# Fitting a minibinder to a Leptospira integrase core domain

The binder covers a surface of beta strands, bordered by helix and loops, on the integrase core domain protein of Leptospira interrogans. This surface offers an exposed strand edge, hydrophobic patches and scattered charges. All structures and outcomes here are computed predictions, and none comes from an assay.

Target sequence: MAQGNSPVLTESQVQALERRKLEKQVEGEIETEHPGYLGCQDTYYVGTIKGVGRIYQQTFIDSYSKVAMAKLYDRKNALVAADMLNDKVVPWFEEEGVRLLRILTDRGTEYCGNREHHEFQLFLALEDIDHSKTEQDYTSVQWNL

Starting binder: PYIIIFTINDPDGDEIEVRVEVDEDSVEEKIKELEEKIKNTKNPALKQIYKQMLIALELLVKAQ

Co-folded model of the target and the binder:
Amino acid sequence: MAQGNSPVLTESQVQALERRKLEKQVEGEIETEHPGYLGCQDTYYVGTIKGVGRIYQQTFIDSYSKVAMAKLYDRKNALVAADMLNDKVVPWFEEEGVRLLRILTDRGTEYCGNREHHEFQLFLALEDIDHSKTEQDYTSVQWNL
Amino acid sequence: PYIIIFTINDPDGDEIEVRVEVDEDSVEEKIKELEEKIKNTKNPALKQIYKQMLIALELLVKAQ
Repeated sequence: MAQGNSPVLTESQVQALERRKLEKQVEGEIETEHPGYLGCQDTYYVGTIKGVGRIYQQTFIDSYSKVAMAKLYDRKNALVAADMLNDKVVPWFEEEGVRLLRILTDRGTEYCGNREHHEFQLFLALEDIDHSKTEQDYTSVQWNL
Repeated sequence: PYIIIFTINDPDGDEIEVRVEVDEDSVEEKIKELEEKIKNTKNPALKQIYKQMLIALELLVKAQ
């Protein structure tokens, strides 16, 4: 299991949140949000288990509904990223009677790649889900909604 | 409310889906509670459950 400190927002992260609030204010005058309008998915390294290896968490959120879904995997790749959508996310939206229209991710290799050979990209294409990407950071994921 | 839906495996290997609601007014208290539980819990499986909840909840809050 990974040991870590409690998350604390940096000054930069606080400023990013303030900027995001202003942008949503302006956009809200001409845009209607709803469940499935924009989802976000990310991978988090949780820890290492002896005999198993590294453990990763796929987390998907729907900002409008304030719902998060999470599942653990023993690997980090396009296949498990697609499995999260296929196994948990899309079925949940189907039960709610709505479609997931767009998903925001970072530019990690589990989410980005050649569509012809990338399971996550293939899944998005087959389900007609648009893909938005954040700016890449070498040491951390920056999340700019 | 914030809703967290995550999967755990029982001892028989079956998947169990867990749904947790967190009141928006008490989210900071819940985060602190989870951080404390992660630190103090000795059971690895239970510690992992608390980590899943914390990671998901923090991501939800960050996206608001």

The binder's first strand pairs with the target's strand edge, and its second helix lies across the neighbouring sheet. Each design is compared with the reference, the best binder so far, initially the starting sequence. Replaced residues always belong to the binder, and the residues they contact belong to the target.

## Design 1

Problem: What are glutamine 52 to isoleucine and glutamate 58 to glutamine likely to do to binding? In the second helix, Gln52 packs against target Gln57 and Leu72, with a backbone hydrogen bond to Gln57. Glu58 has no lasting contact.

Solution: Likely diminish it greatly. No reliable bound arrangement emerges, and the contacts do not explain why.

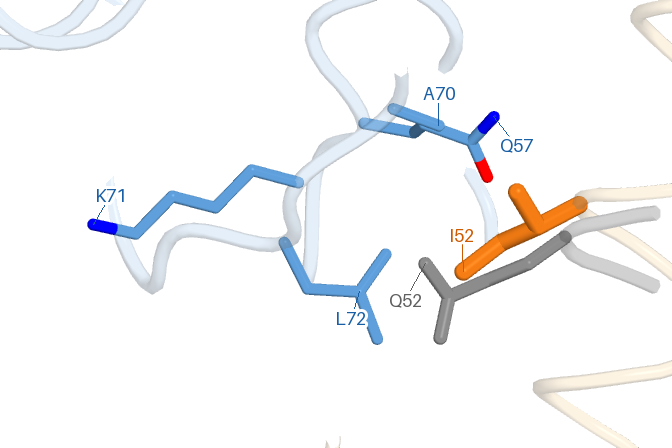
Glutamine 52 (gray) to isoleucine (orange), overlaid on the earlier pose, with target Gln57 and Leu72 (blue). Dashes in these pictures mark polar contacts in a single prediction; the description keeps to bonds found in a majority of the models.

## Design 2

Problem: True or false: isoleucine 5 to proline with leucine 60 to phenylalanine makes a weaker binder? Ile5 forms backbone hydrogen bonds with target Ala68 and Ala70, while helical Leu60 nestles against Ile61, Lys66, Val67 and Ala68.

Solution: True, it is predicted to be far weaker, with no dependable placement. Proline lacks the amide hydrogen used in strand pairing, and phenylalanine may crowd its site.

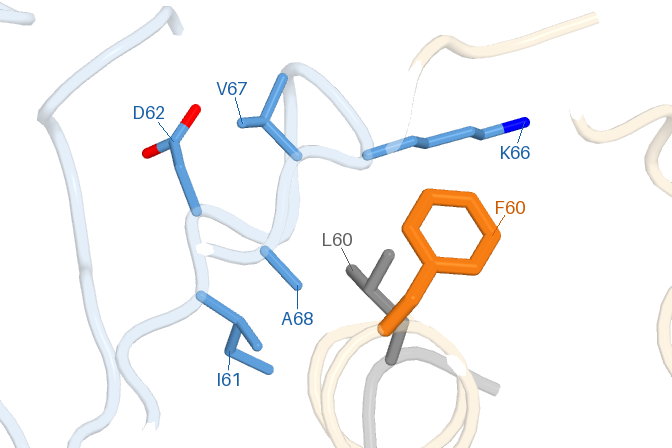
Leucine 60 to phenylalanine, overlaid on the earlier pose, beside target Ile61, Lys66 and Ala68.

## Design 3

Problem: Hypothetically, would tyrosine 2 to tryptophan and glutamate 15 to glutamine make binding worse or better? First-strand Tyr2 rests on target Lys66, and second-strand Glu15 forms a salt bridge with Lys71, near Asp87.

Solution: Much worse, by prediction, and the complex becomes uncertain. The bulkier ring, the lost charge or both could be responsible.

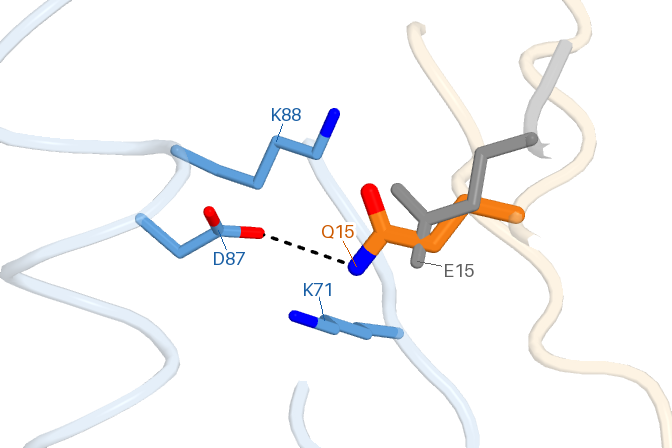
Glutamate 15 to glutamine, with target Lys71, Asp87 and Lys88.

## Design 4

Problem: How would binding shift with phenylalanine 6 to leucine, glutamate 15 to arginine, glutamate 24 to arginine and glutamine 64 to glutamate? Phe6 touches target Ala70, the glutamates pair with Lys71 and Lys66 respectively, and terminal Gln64 hydrogen-bonds to Ser63's backbone.

Solution: It would likely weaken. Arg15 gains a salt bridge to Asp87 but sits near Lys71 and Lys88, and the other new residues only graze the target. Reversing charges beside these lysines probably costs more than it returns.

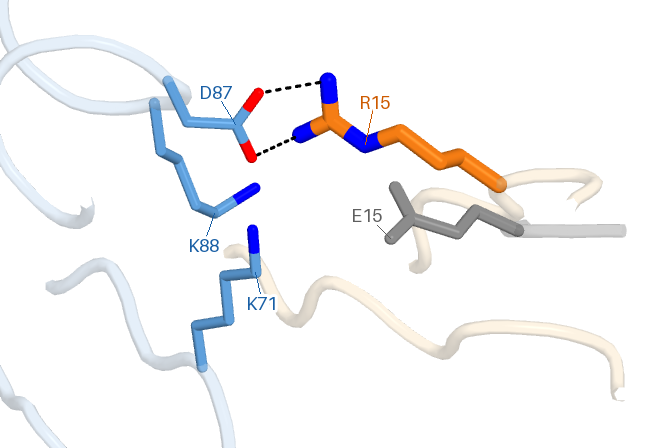
Glutamate 15 to arginine, with target Lys71, Asp87 and Lys88.

## Design 5

Problem: Do lysine 51 to isoleucine, glutamine 52 to isoleucine, leucine 59 to lysine and lysine 62 to leucine affect binding? Along the second helix, Lys51 touches target Val46; Gln52 meets Gln57 and Leu72; Leu59 meets Thr59, Ile61 and Trp143; and Lys62 touches Trp143.

Solution: They seem to: predicted binding improves, and this becomes the reference. Lys59 forms a salt bridge with Asp42, Ile52 keeps glutamine's contacts, and Ile51 and Leu62 make little or no contact. The new charge pair may help, though no replacement is isolated.

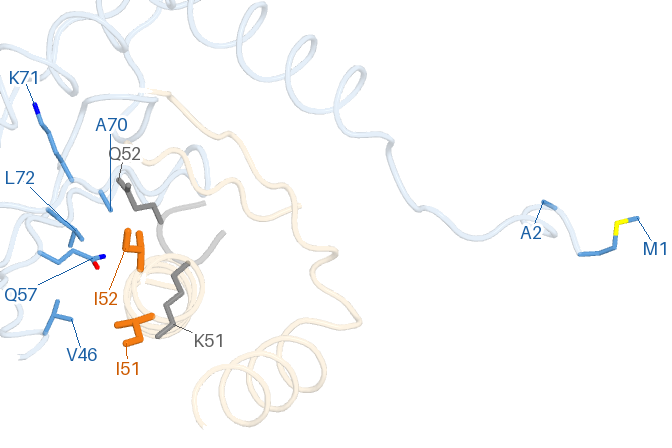
Glutamine 52 to isoleucine and lysine 51 to isoleucine, with target Val46, Gln57 and Leu72.

## Design 6

Problem: Would a phenylalanine 6 to valine variant outcompete the reference? Phe6, in the pairing strand, lies against target Ala70.

Solution: Yes, the prediction is that it would, and Val6 is carried forward. It only brushes Ala70, while binder Ala63 gains a backbone hydrogen bond to target Ser63. Beta-branched residues such as valine favor strands, so the benefit may come from a steadier backbone.

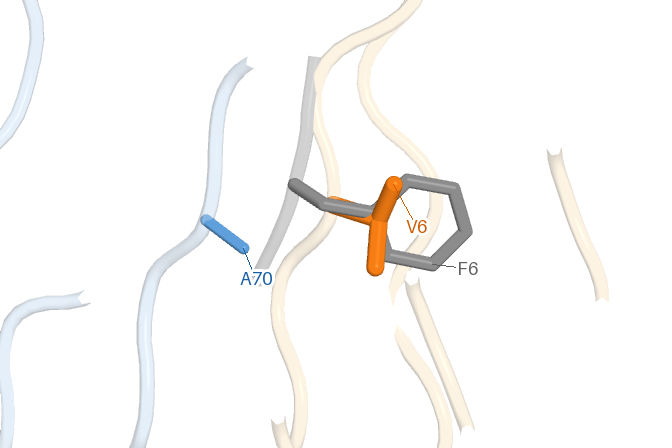
Phenylalanine 6 to valine beside target Ala70, with the old binder overlaid on the new pose.

## Design 7

Problem: What are isoleucine 3 to glutamate and leucine 60 to phenylalanine likely to do? Ile3 pairs its backbone with target Lys66 and Ala68 and touches Val67. Leu60 occupies the adjoining patch by Ile61.

Solution: Likely diminish binding sharply. The binder finds no convincing position, perhaps because a charge suits Val67 poorly or the ring overfills leucine's space.

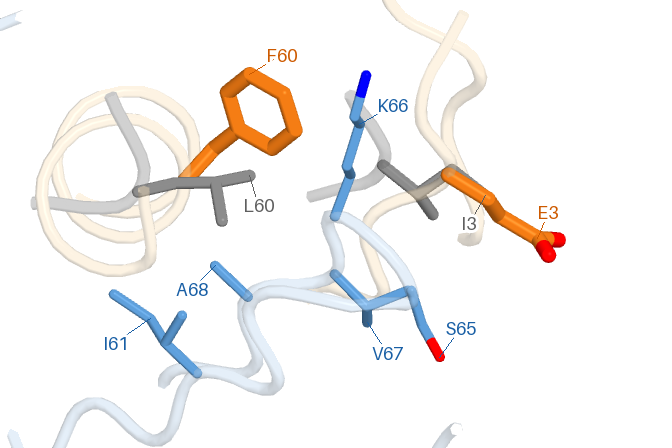
Leucine 60 to phenylalanine and isoleucine 3 to glutamate, overlaid on the earlier pose, near target Ile61 and Val67.

## Design 8

Problem: True or false: leucine 62 to arginine makes a weaker binder? Leu62, late in the second helix, has no regular partner.

Solution: False; predicted binding barely shifts, and the reference keeps leucine. Arginine finds no lasting partner either, which probably explains the indifference.

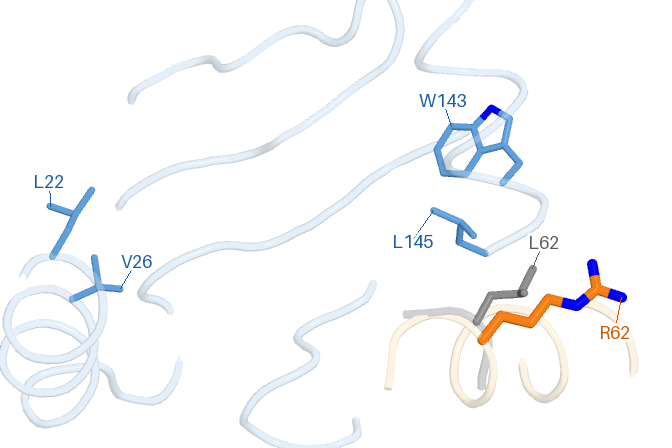
Leucine 62 to arginine, with target Trp143 and Leu145.

## Design 9

Problem: Hypothetically, would valine 6 to phenylalanine, glutamate 15 to aspartate, glutamine 48 to phenylalanine and glutamine 64 to asparagine make binding worse or better? Val6 brushes target Ala70, Glu15 now bridges Lys71 and Lys88, Gln48 grazes Ile49 and Leu72, and Gln64 bonds to Ser63.

Solution: Worse, as modelled. Phe48 packs against target Val46, Ile49, Ile55 and Leu72, and Phe6 against Ala70. However, Asp15 misses Lys88, and both hydrogen bonds to Ser63 disappear. Those losses and the removal of Val6 plausibly outweigh the added packing.

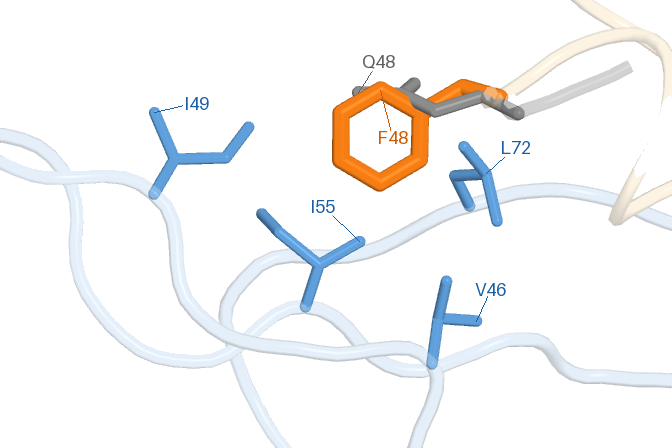
Glutamine 48 to phenylalanine, with target Val46, Ile49, Ile55 and Leu72.

## Design 10

Problem: How would binding shift if the binder took on asparagine 9 to proline and glutamine 48 to leucine? First-strand Asn9 has no persistent contact, and second-helix Gln48 skims target Ile49 and Leu72.

Solution: It is predicted to strengthen, and both replacements enter the reference. Leu48 settles against Leu72 and Leu145, while Pro9 lightly touches Leu72. A nonpolar side chain probably suits these leucines, and this proline lies beyond the paired stretch of backbone. Either could contribute.

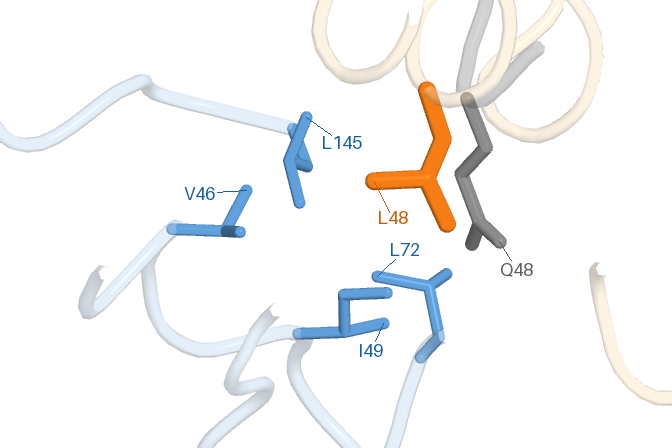
Glutamine 48 to leucine, with target Ile49, Leu72 and Leu145.

## Design 11

Problem: Do isoleucine 3 to valine, leucine 48 to phenylalanine, alanine 56 to aspartate and glutamine 64 to serine affect binding? Ile3 touches target Val67; Leu48 meets Leu72 and Leu145; Ala56 skims Gln57, Thr59, Ala68 and Ala70; and Gln64 bonds to Ser63.

Solution: They seem to: computed binding weakens greatly. Asp56 hydrogen-bonds to Gln57 and Thr59, but binder Ile52 and Ile55 stop packing against Gln57. Val3 loses Val67, Phe48 moves toward Val46 and Ile49, and Ser64 lacks the terminal bond. Burying aspartate's charge may add to these costs.

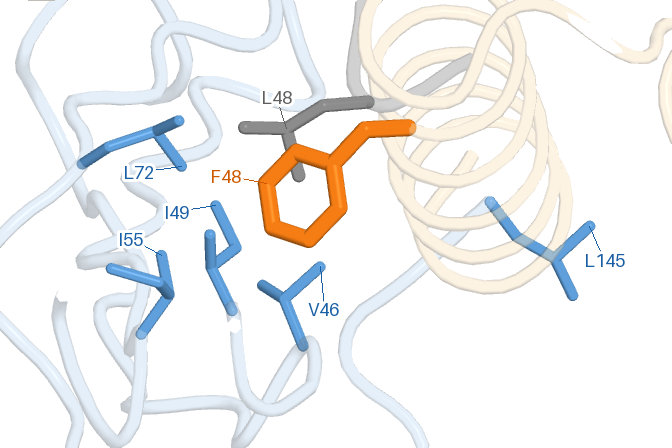
Leucine 48 to phenylalanine, with target Val46, Ile49, Leu72 and Leu145.

## Design 12

Problem: Would a variant with isoleucine 3 to glutamate and leucine 60 to tyrosine outcompete the reference? Both original residues contact the target's Lys66 to Ala68 stretch.

Solution: No, it is expected to lose badly, and its placement is unreliable. As in design 7, a charge and a large ring arrive together, and either may spoil the hydrophobic fit.

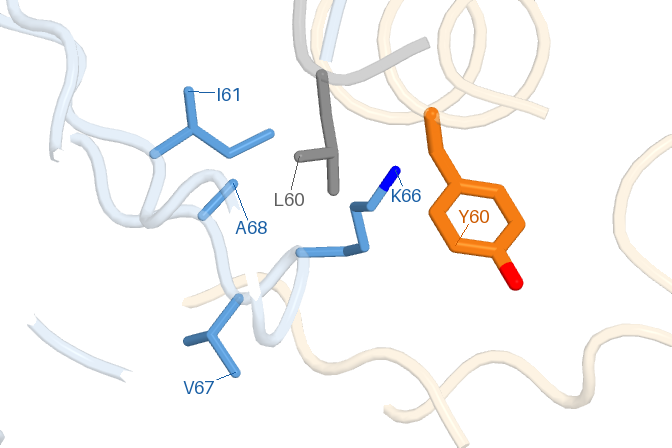
Leucine 60 to tyrosine, with target Ile61, Lys66, Val67 and Ala68.

## Design 13

Problem: What are threonine 7 to leucine, isoleucine 51 to leucine, alanine 56 to isoleucine and alanine 63 to glutamate likely to do? Thr7 pairs with target Ala70 and touches Lys71 and Lys88. Ile51 now meets Trp143, Ala56 skims the sheet, and Ala63 bonds to Ser63.

Solution: Likely diminish binding severely, leaving no trustworthy complex. Isoleucine may be too large at position 56, or leucine less suited to the strand, but the cause is unresolved.

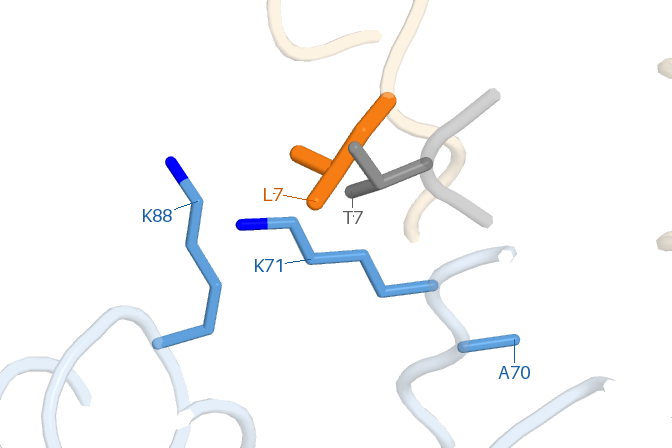
Threonine 7 to leucine, with target Ala70, Lys71 and Lys88.

## Design 14

Problem: True or false: proline 1 to tyrosine, isoleucine 4 to arginine, lysine 59 to alanine and leucine 60 to asparagine make a weaker binder? Pro1 grazes target Lys66, Ile4 grazes Ala68, Lys59 bridges to Asp42, and Leu60 fills the Ile61 patch.

Solution: True, it is modelled as far weaker, without a settled position. Alanine cannot keep the salt bridge, and polar asparagine probably substitutes poorly for leucine.

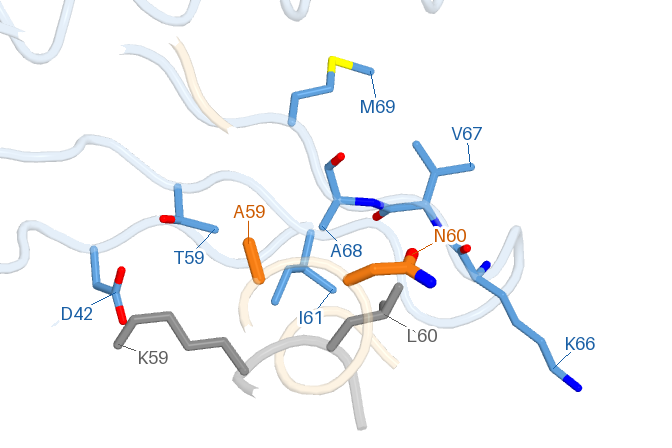
Lysine 59 to alanine and leucine 60 to asparagine, overlaid on the earlier pose, near target Asp42 and Ile61.

## Design 15

Problem: Hypothetically, would glutamate 17 to aspartate and glutamate 58 to glutamine make binding worse or better? Second-strand Glu17 forms a salt bridge with target Lys88, while Glu58 lacks a partner.

Solution: Neither, by prediction, so the reference stands. The shorter Asp17 still reaches Lys88, apparently preserving what matters, and Gln58 stays unengaged.

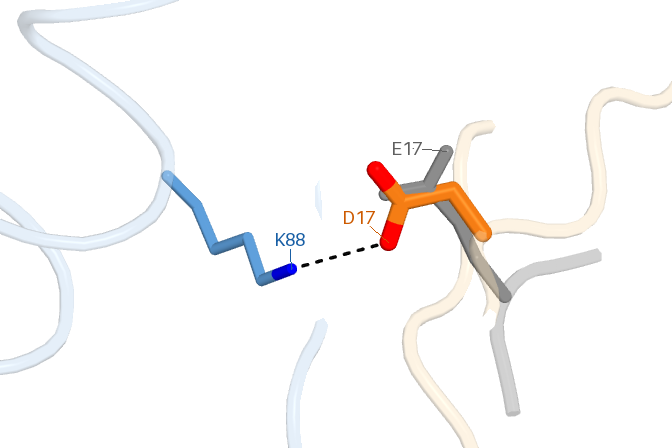
Glutamate 17 to aspartate, with target Lys88.

## Design 16

Problem: How would binding shift with isoleucine 4 to aspartate, proline 9 to glutamate, isoleucine 55 to leucine and alanine 63 to leucine? Ile4 brushes target Ala68, Pro9 brushes Leu72, binder Ile55 rests on Tyr44 and Gln57, and Ala63 bonds to Ser63.

Solution: It would likely weaken drastically, with no credible arrangement predicted. Aspartate, a poor strand former, may disturb the pairing strand, although the other replacements could share the blame.

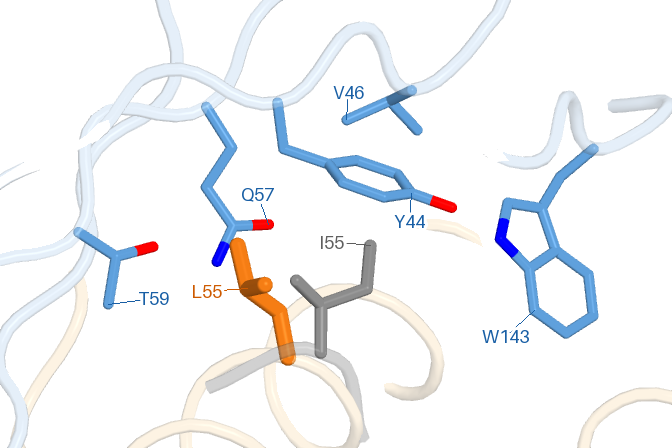
Isoleucine 55 to leucine, overlaid on the earlier pose, near target Tyr44 and Gln57.

## Design 17

Problem: Does glutamate 58 to glutamine alone affect binding? This helical residue makes no sustained target contact.

Solution: It doesn't appear to in the prediction, and the reference is unchanged. Gln58 also stays free. Since Ile52 is tolerated too, the loss in design 1 may depend on their surroundings in the starting sequence.

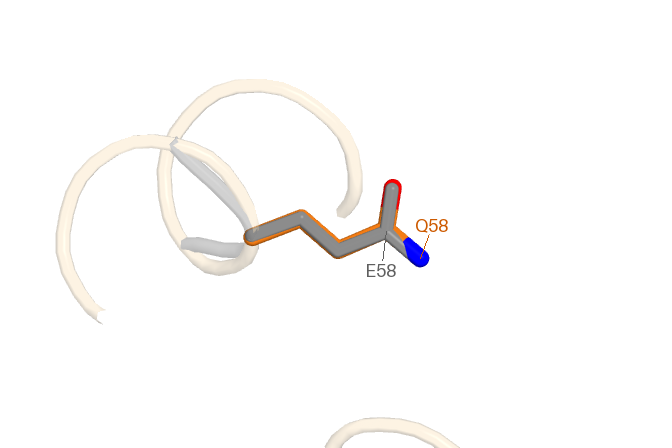
Glutamate 58 to glutamine, with no target residue near enough to draw.

## Design 18

Problem: Would a variant with isoleucine 3 to threonine, isoleucine 5 to leucine, valine 6 to phenylalanine and glutamine 64 to asparagine outcompete the reference? These residues contact target Val67, Met69, Ala70 (lightly) and Ser63, respectively.

Solution: No, it is predicted to lose. Strand pairing survives and Leu5 adds Val67 and Trp92, but the binder shifts. Both hydrogen bonds to Ser63 vanish, binder Thr7 leaves Lys71, and binder Lys59 trades Tyr44 for Ile61. Restoring Phe6 probably contributes, given design 6.

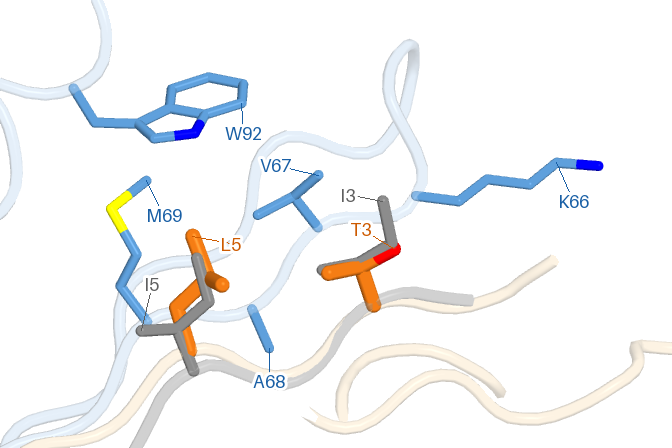
Isoleucine 5 to leucine and isoleucine 3 to threonine, with target Val67, Met69 and Trp92.

## What this target wants

The best binder is design 10, which also carries the replacements from designs 5 and 6. It is predicted to bind far better than the start.

Final binder: PYIIIVTIPDPDGDEIEVRVEVDEDSVEEKIKELEEKIKNTKNPALKLIYIIMLIALEKLVLAQ

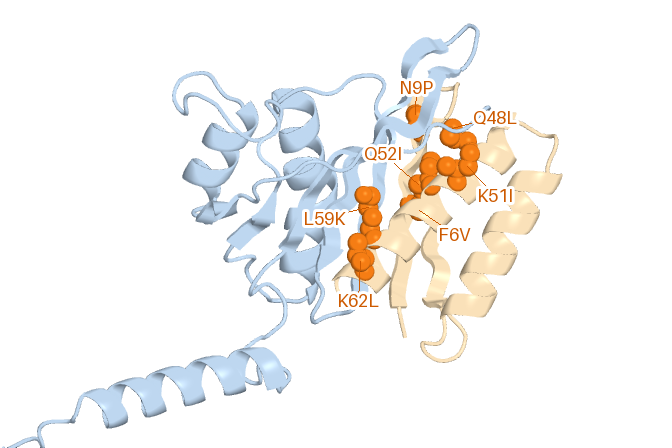
The final complex, with the target pale blue, the binder pale orange and side chains that differ from the start as orange spheres.

The predictions favor an intact pairing strand, with binder Ile3, Ile5 and Thr7 hydrogen-bonded to the backbone of target Lys66, Ala68 and Ala70. Valine is preferred to phenylalanine at position 6, the only gain traced to a single replacement.

Along the second helix, they favor aliphatic side chains: Leu48 and Ile52 against target Leu72, Ile51 against Trp143, Ile55 against Tyr44, and Leu60 in the Ile61 patch, with a small alanine at 56. They also favor complementary charges, with binder Lys59 facing target Asp42 and acidic residues at 15, 17 and 24 facing the target's lysines. Binder Ala63 and Gln64 hold target Ser63, while positions 58 and 62 each tolerate the single replacement tried.

The predictions disfavor designs with proline or charges at binder positions 3 to 5, aromatic or polar residues at 60, larger residues at 56, or arginines facing the target's lysines. These warnings are inferred from combined replacements. Extra packing at one spot is no guarantee of better predicted binding when contacts are lost elsewhere.